Mutating a nanobody against an ester cyclase from Aureivirga

The target, an Aureivirga ester cyclase or possibly one domain of it: MVCKKQEVIKTLVRELFNGYNFEVFDTLFTKNMKSMGTIAGHFEENGIDELKSINNLFQSCFSNFHAEIKEIFSEKNKVCVVLEVTGIHDKDIFMGMEPKGNSFRFESFNVFYFEGNLISGHWGISNMIRHLDLLK

The starting nanobody, numbered sequentially like the target: QVQLQESGGGLVQPGGSLRLSCAASGSSISDNVVGWYRQPPGKQREWVATITDDGEIKYADSVKGRFAISRDNAKNTVYLQMNDLKPEDTAVYYCNAQYEFRQSWGQGTQVTVSS

Predicted complex (target, then binder):
């Protein structure tokens, strides 16, 4: 049987991360979805606003941005997904690095929490240091 | 998530100086790459200056030699010293803080250079 929660995450990756379809926020998430991020402080009460900000930053800086699912597994109300993210730094300055057309690759580990089949929470980390080296 | 508040804007004559402040709250800004951007009237927002967490500094060509960015992590604040101001520098100035894939913007402060 296909896990419905995993299918929601596959849809999220395809439609939001790779397709920039922000309509998924109305269909895949609870209204009060929470960010549980551990990276640099923020006061986002709504995890949807955080995800919009991240995806807008990616669009402003990178071309050929693509997220590929390397691992996906679930336990109870959680889905874990490992993404390989690739792209080209050729648009805006990112983290103090000028766009020089360099390719980049990094990995992120993401945990999505569910209420029923709707995403109710998220946190993630990445190997950002390696990705910064590739942009220099 | 860090919250940013700009201050120090105002009306100044050509050749004058202003110091903008970007005060951060909610968490430390010490690990963030901080930049100043500006939006001139009727134009798109443009990058002005950046200071990294380890102190590397870059400027847009239009402001080199006139503007100086600095950070004071003990005060959780980043500054933009603007000297020899020109009418072309008239804009709303925004502070931006980035850490990995997250960013925060301030509300902006108006700088008007009037001859």
């Amino acid at each position: 049987m296909v896990c419905k929660k995993q299918e929601v995450i596959k849809t999220l990756v395809r439609e939001l991360f790779n397709g920039y379809n922000f309509e998924v926020f109305d269909t895949l998430f609870t209204k009060n979805m929470k960010s549980m991020g551990t990276i640099a402080g923020h006061f986002e009460e709504n995890g949807i606003d955080e995800l919009k900000s991240i995806n807008n930053l990616f669009q402003s800086c990178f071309s050929n941005f693509h997220a590929e699912i390397k691992e996906i597994f679930s336990e109870k109300n959680k889905v874990c997904v490992v993404l390989e993210v690739t792209g080209i730094h050729d648009k805006d300055i990112f983290m103090g690095m000028e766009p020089k057309g360099n390719s980049f690759r990094f990995e992120s580990f993401n945990v999505f929490y569910f209420e029923g089949n709707l995403i109710s929470g998220h946190w993630g980390i990445s190997n950002m240091i390696r990705h910064l080296d590739l942009l220099k | 998530q860090v919250q940013l508040q700009e201050s120090g804007g105002g009306l100044v004559q050509p050749g004058g100086s202003l110091r903008l402040s970007c005060a951060a709250s909610g968490s430390s800004i010490s690990d963030n790459v901080v930049g100043w951007y500006r939006q001139p009237p009727g134009k798109q927002r443009e990058w002005v200056a950046t200071i990294t967490d380890d102190g590397e500094i870059k400027y847009a060509d239009s402001v080199k030699g006139r503007f100086a960015i600095s950070r004071d992590n003990a005060k959780n604040t980043v500054y933009l010293q603007m000297n020899d101001l020109k009418p072309e520098d008239t804009a709303v100035y925004y502070c931006n803080a980035q850490y990995e894939f997250r960013q925060s913007w301030g509300q902006g402060t108006q700088v008007t250079v009037s001859s």

All structures and outcomes here are computational predictions, and none has been tested experimentally.

The first round combines p.Gly26Thr, p.Val33Ala and p.Gln98Arg, and predicted affinity decreases. In the starting nanobody, CDR1 Gly26 makes no lasting contact, Val33 rests against target Met95, and CDR3 Gln98 hydrogen-bonds to that methionine's backbone. The variant cannot be placed reliably. Altering both partners of Met95 may be responsible, but the mutations cannot be separated.

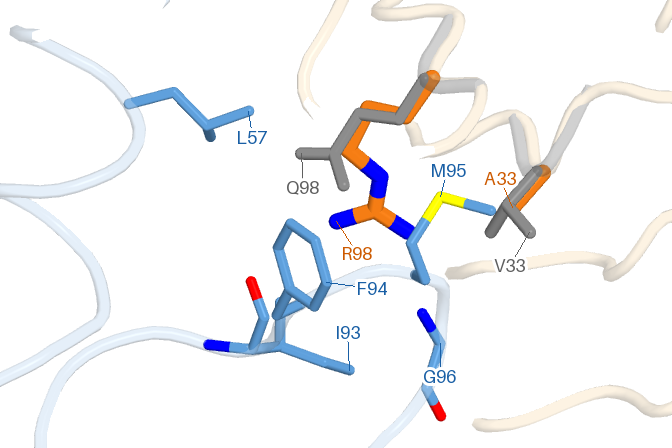
The p.Gln98Arg and p.Val33Ala variant laid onto the earlier pose near target Phe94, Met95 and Gly96, with old side chains gray, new ones orange and target residues blue. In every panel, a dashed line is a polar contact in that particular model; the description keeps to bonds found in a majority of the models.

With p.Thr52His, p.Tyr99Asn and p.Phe101Tyr, predicted binding is weaker. Binder Thr52 and Tyr99 only graze the target around Met95, whereas CDR3 Phe101 sits among target Ile54, Phe58, Phe106, Ser126 and Met128. A hydroxyl could be awkward in that largely hydrophobic pocket, though with three changes and no dependable pose this is a guess.

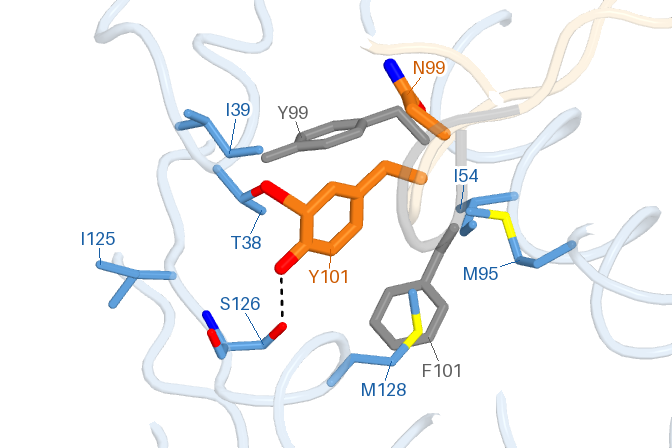
Mutations p.Phe101Tyr and p.Tyr99Asn, with target Ile54, Met95, Ser126 and Met128.

On its own, p.Phe101Asn is predicted to be tolerated, with no real change. The asparagine still touches target Ile54, Phe58 and Met128 but no longer reaches Phe106 or Ser126. The contacts do not explain why such a small, polar replacement costs so little. The starting design remains the parent sequence.

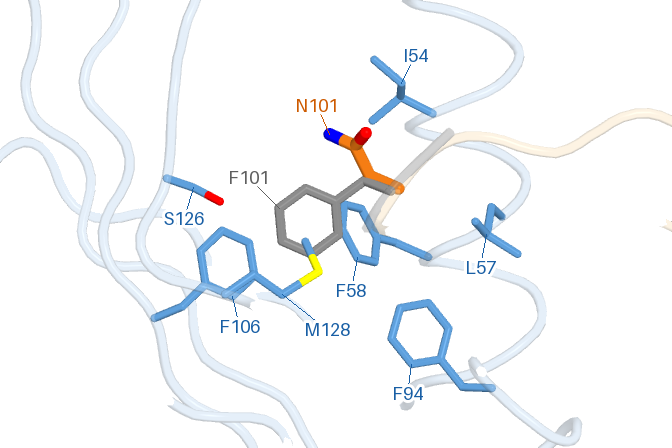
Position 101 with p.Phe101Asn, among target Ile54, Phe58, Phe106 and Met128.

In CDR2, p.Thr50Asp is predicted to be harmful. The threonine lightly brushes target Ile93 and Gly96, and the aspartate variant has no credible pose. A carboxylate beside an aliphatic side chain would probably give up water without finding a compensating partner.

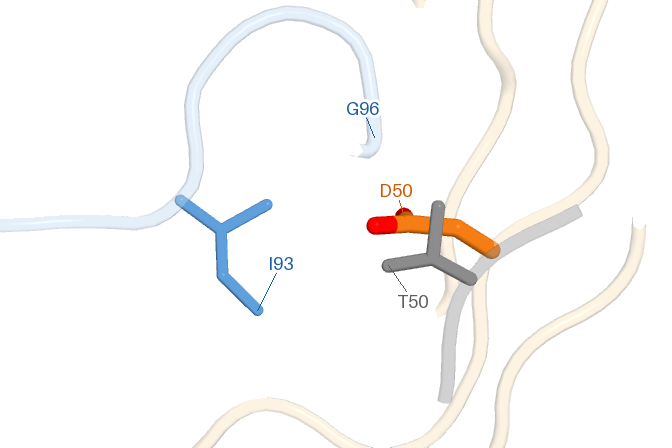
The p.Thr50Asp site beside target Ile93 and Gly96.

The modelled interaction also gets weaker with p.Thr52Pro. This CDR2 threonine has only glancing contact with target Met95 and Gly96, yet the variant cannot be docked convincingly. Proline removes a backbone NH and restricts the chain, so it may distort CDR2.

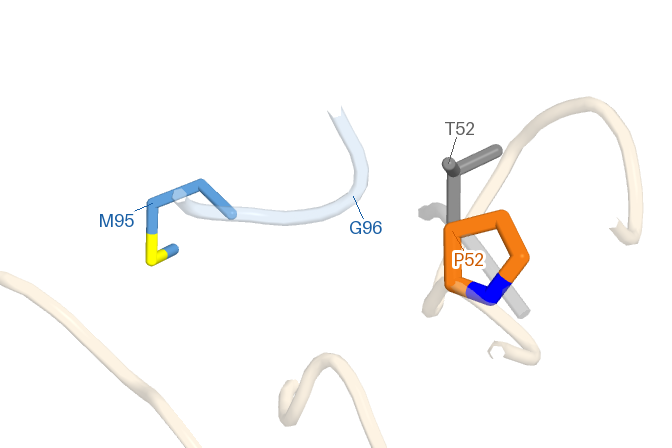
Mutation p.Thr52Pro, shown with target Met95 and Gly96.

Next comes p.Val33Trp, which is predicted to be damaging. Valine lies directly against target Met95, and with tryptophan there is no trustworthy complex. The indole is probably too bulky for the space beside this target loop.

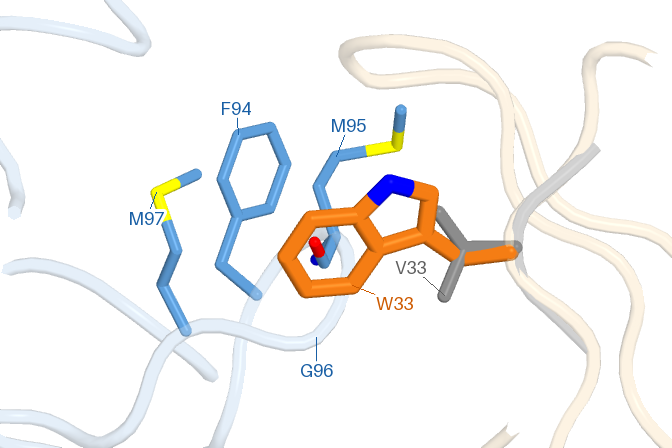
The p.Val33Trp variant laid onto the earlier pose, near target Phe94, Met95, Gly96 and Met97.

When p.Lys58Tyr, p.Phe101Ser and p.Arg102Lys are made together, predicted affinity decreases. In the parent sequence, CDR2 Lys58 hydrogen-bonds to the backbone of target Gly96, Phe101 occupies the pocket, and CDR3 Arg102 forms a salt bridge with target Glu50. All three interactions are put at risk and no clear pose emerges, so no single mutation can be blamed.

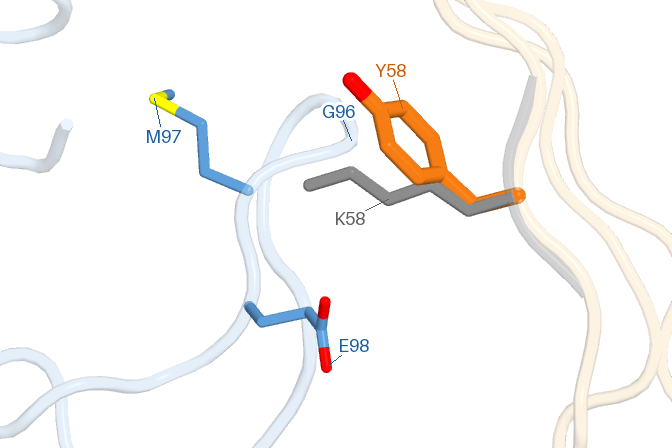
Mutation p.Lys58Tyr, with the variant laid onto the earlier pose beside target Gly96, Met97 and Glu98.

The single mutation p.Phe101Trp is predicted to be advantageous. Tryptophan keeps phenylalanine's contacts with target Ile54, Phe58, Phe106, Ser126 and Met128 and extends to Gly124 and Ile125, while binder Gln98 picks up target Phe94. The larger ring seems to fill the pocket between helix and strands more completely, although the neutral result with asparagine shows that size is not the whole story. This becomes the parent sequence.

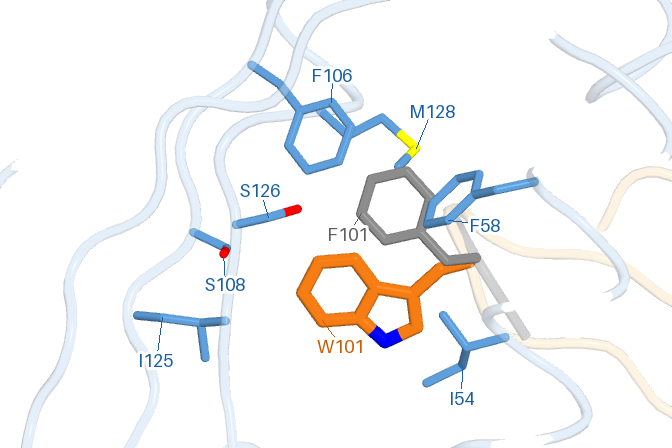
Mutation p.Phe101Trp amid target Ile54, Phe58, Phe106, Ile125, Ser126 and Met128.

Adding p.Thr50Val, p.Thr52Ile and p.Arg102Tyr makes predicted binding stronger. Binder position 50 trades target Gly96 for Ile93, a natural partner for valine, and Ile52 reaches Gly96 where threonine had no steady contact. Tyr102 gives up the salt bridge and instead lies against target Glu50 and His42. Elsewhere, framework Trp47 gains target Glu98 and Trp101 loses Met128. The salt bridge therefore looks dispensable, but the credit cannot be divided. All three mutations are carried forward.

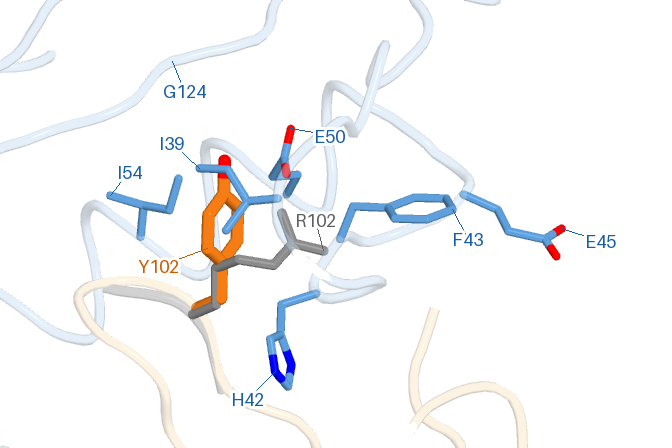
The p.Arg102Tyr site, with target His42, Phe43, Glu50 and Ile54.

Reversing a CDR3 charge with p.Glu100Arg is predicted to be harmless, though no improvement. Glutamate hydrogen-bonds to target Ser126 and touches Met128 and Ile129, while arginine merely skims Leu57 and Met95. The nanobody shifts, with framework Tyr37 engaging target Asp92 and Ile93 as Val33 leaves Met95 and Trp101 leaves Phe106 and Ser108. These gains and losses may cancel. The parent sequence keeps Glu100.

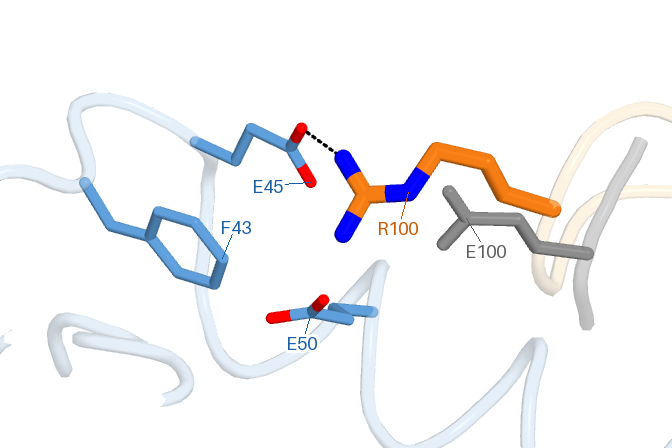
Mutation p.Glu100Arg, with the old binder laid onto the new pose and target Phe43, Glu45 and Glu50 drawn.

The combination of p.Ile52Val, p.Tyr99His and p.Tyr102Glu is predicted to be harmful. Val52 still meets target Gly96, but both tyrosines' contacts with target His42 disappear, and Glu102 only brushes Ser53. The pose moves, bringing binder Tyr37 to target Asp92 and Ile93 while loosening the hold on Met95 and breaking Glu100's hydrogen bond to Ser126. Repulsion between the new glutamate and target Glu50 is one possible contributor.

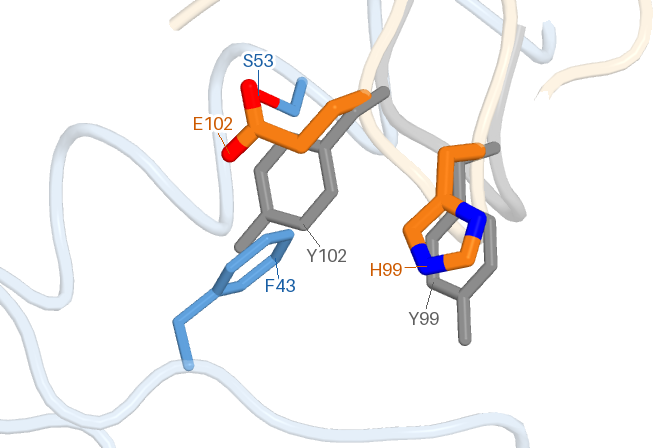
Mutations p.Tyr102Glu and p.Tyr99His, with the old binder laid onto the new pose near target Phe43 and Ser53.

With p.Tyr102Ala alone, predicted affinity decreases sharply. Alanine keeps neither of the ring's contacts with target His42 and Glu50. Binder Trp101 exchanges target Ser108 for Met128 and Tyr99 gains Ile129, but these do not compensate. Because the mutation stands alone, it is good evidence that the tyrosine side chain matters, probably by covering a surface that a methyl group cannot reach.

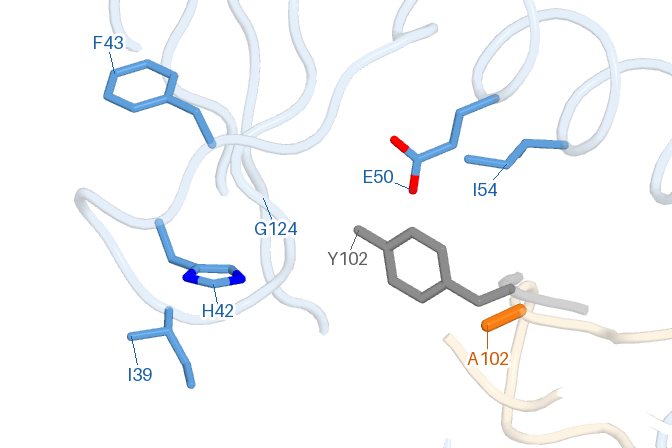
Position 102 with p.Tyr102Ala, near target His42, Phe43 and Glu50.

Predicted binding is much weaker with p.Ser27Asp, p.Val50Ala and p.Tyr102Val. CDR1 Ser27 hardly touches target Gly41, whereas Val50 contacts Ile93 and Tyr102 covers His42 and Glu50. The variant has no reliable placement. Losing the tyrosine could be enough, given the alanine result, but the other mutations may add to the damage.

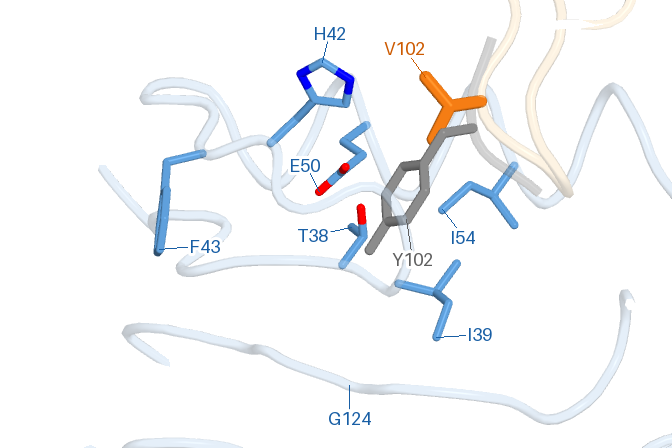
Mutation p.Tyr102Val, shown with target Thr38, His42, Phe43 and Glu50.

For p.Asn32Ser, p.Tyr102His and p.Gln103Lys, the modelled interaction gets far weaker. CDR1 position 32 loses its hydrogen bond to target His42, and His102 touches Phe43 instead of His42 and Glu50. Lys103 retains glutamine's contact with target Leu57, adding a salt bridge to Asp92 and a hydrogen bond to the Ile93 backbone. In the shifted pose, binder Asp54 also pairs with target Lys136, but Trp47 loses Ile93, Ile52 loses Gly96 and Glu100 loses its bond to Ser126. New salt bridges apparently do not make up for the disrupted fit.

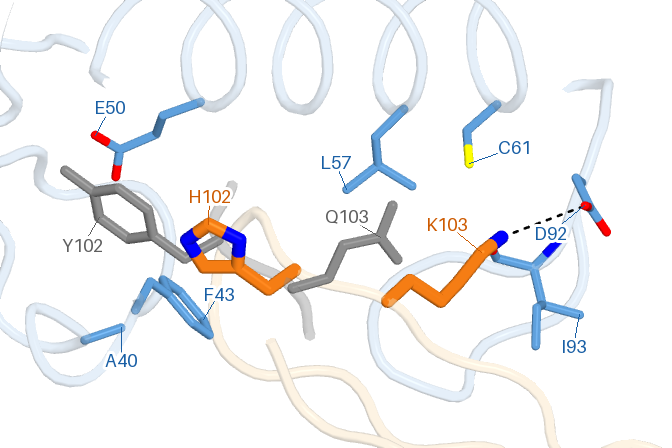
Mutations p.Tyr102His and p.Gln103Lys, with target Phe43, Glu50, Leu57, Asp92 and Ile93.

The reversion p.Ile52Thr is predicted to be helpful. Threonine gives up isoleucine's contact with target Gly96, and binder Gln98 no longer packs against Met95. However, Trp101 regains target Met128 and Tyr102 forms a hydrogen bond to the backbone of Thr38. The smaller, more polar residue may let CDR3 seat better. This also suggests that the earlier triple mutation owed its gain to Val50, Tyr102 or both. Thr52 returns to the parent sequence.

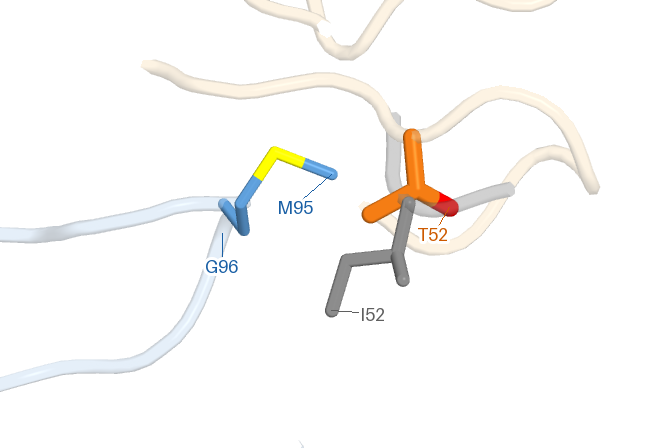
The p.Ile52Thr site next to target Met95 and Gly96.

Together, p.Lys58Leu, p.Tyr99His and p.Gln103Phe are predicted to be severely damaging. Leucine's side chain cannot reproduce Lys58's hydrogen bond to the target Gly96 backbone. Tyr99 only grazes target Met95 in this parent sequence, and Gln103 rests on Leu57. Without a believable pose for the variant, the individual effects remain unresolved.

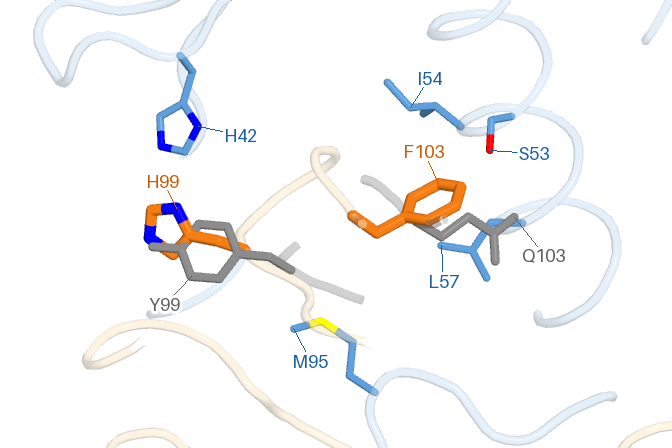
Mutations p.Gln103Phe and p.Tyr99His, with target His42, Ser53, Leu57 and Met95.

Tested singly, p.Gln103Leu makes predicted affinity decrease steeply. Leucine touches target Leu57 just as glutamine does, but the nanobody moves. Framework Tyr37 and Arg45 engage target Asp92, while Val33 loses Met95, Glu100 loses Ile129 and Trp101 loses Phe106. Glutamine may help preserve the original orientation, though the local contacts do not show how.

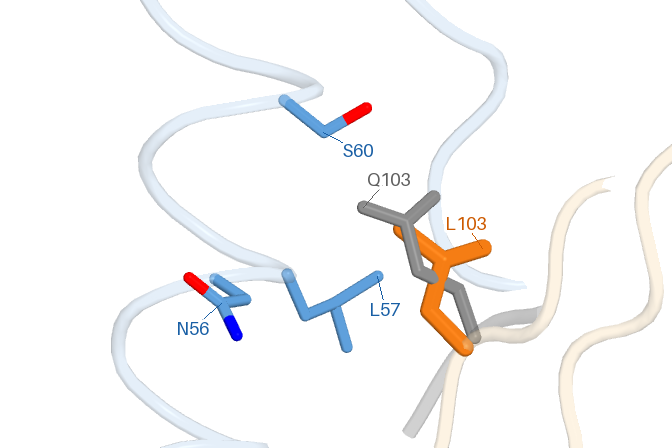
Mutation p.Gln103Leu, with the old binder laid onto the new pose beside target Asn56, Leu57 and Ser60.

With p.Val33Leu, predicted binding is far weaker. Valine sits against target Met95, and adding just one carbon leaves no convincing pose. Taken with the tryptophan result and the combination containing alanine, this suggests that the site needs valine's compact, beta-branched shape.

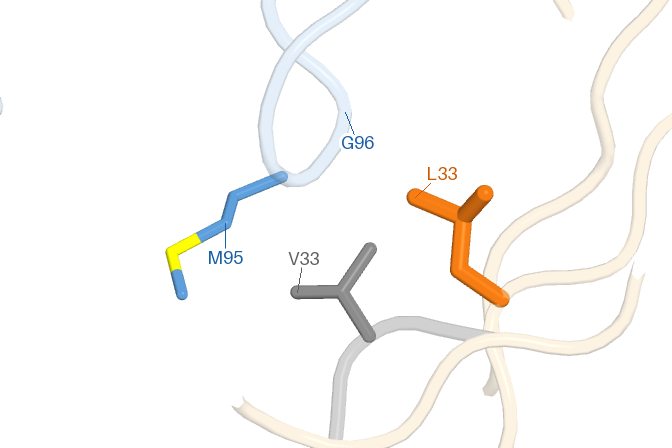
Position 33 with p.Val33Leu, beside target Met95 and Gly96.

The best design overall carries p.Thr50Val, p.Phe101Trp and p.Arg102Tyr. Its predicted binding is much stronger than that of the starting nanobody, with moderate confidence in the modelled interface.

Its sequence is: QVQLQESGGGLVQPGGSLRLSCAASGSSISDNVVGWYRQPPGKQREWVAVITDDGEIKYADSVKGRFAISRDNAKNTVYLQMNDLKPEDTAVYYCNAQYEWYQSWGQGTQVTVSS

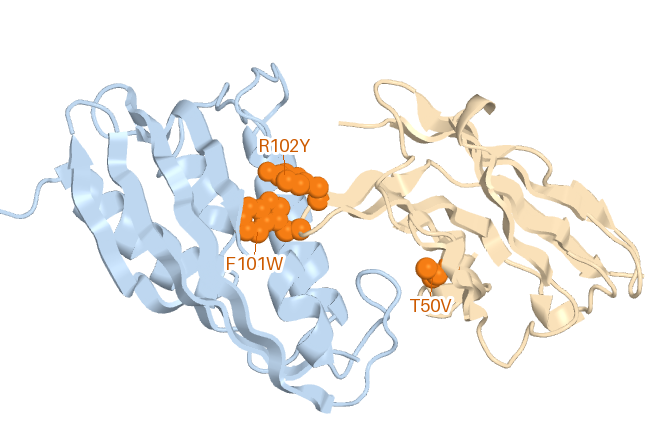
The whole final complex, with the target pale blue, the binder pale orange and side chains that differ from the start as orange spheres.

For this target, the predictions favor two neighboring aromatic residues in CDR3. Tryptophan is the best residue tried at binder position 101, in the pocket lined by target Ile54, Phe58, Phe106, Met128 and the strand around Ile125. Tyrosine at 102 lies against target Gly37, Thr38 and Glu50 and hydrogen-bonds to the Thr38 backbone, and every variant that replaces it fares worse. On either side, Gln103 is best kept against target Leu57, while Glu100 bonds to Ser126 but appears less critical.

The predictions also favor a close fit to the target loop from Ile93 to Glu98. That means compact valines at binder positions 33 and 50, against Met95 and Ile93 respectively, with framework Trp47 alongside. Lys58 and Gln98 supply hydrogen bonds to the loop's backbone, though neither is tested alone, and threonine is preferred to isoleucine at 52. The modelled outcomes argue against larger residues at 33, aspartate at 50, proline at 52, small residues at 102 and leucine at 103. They also show no advantage in shifted poses that gain contacts with target Asp92 at the expense of established ones.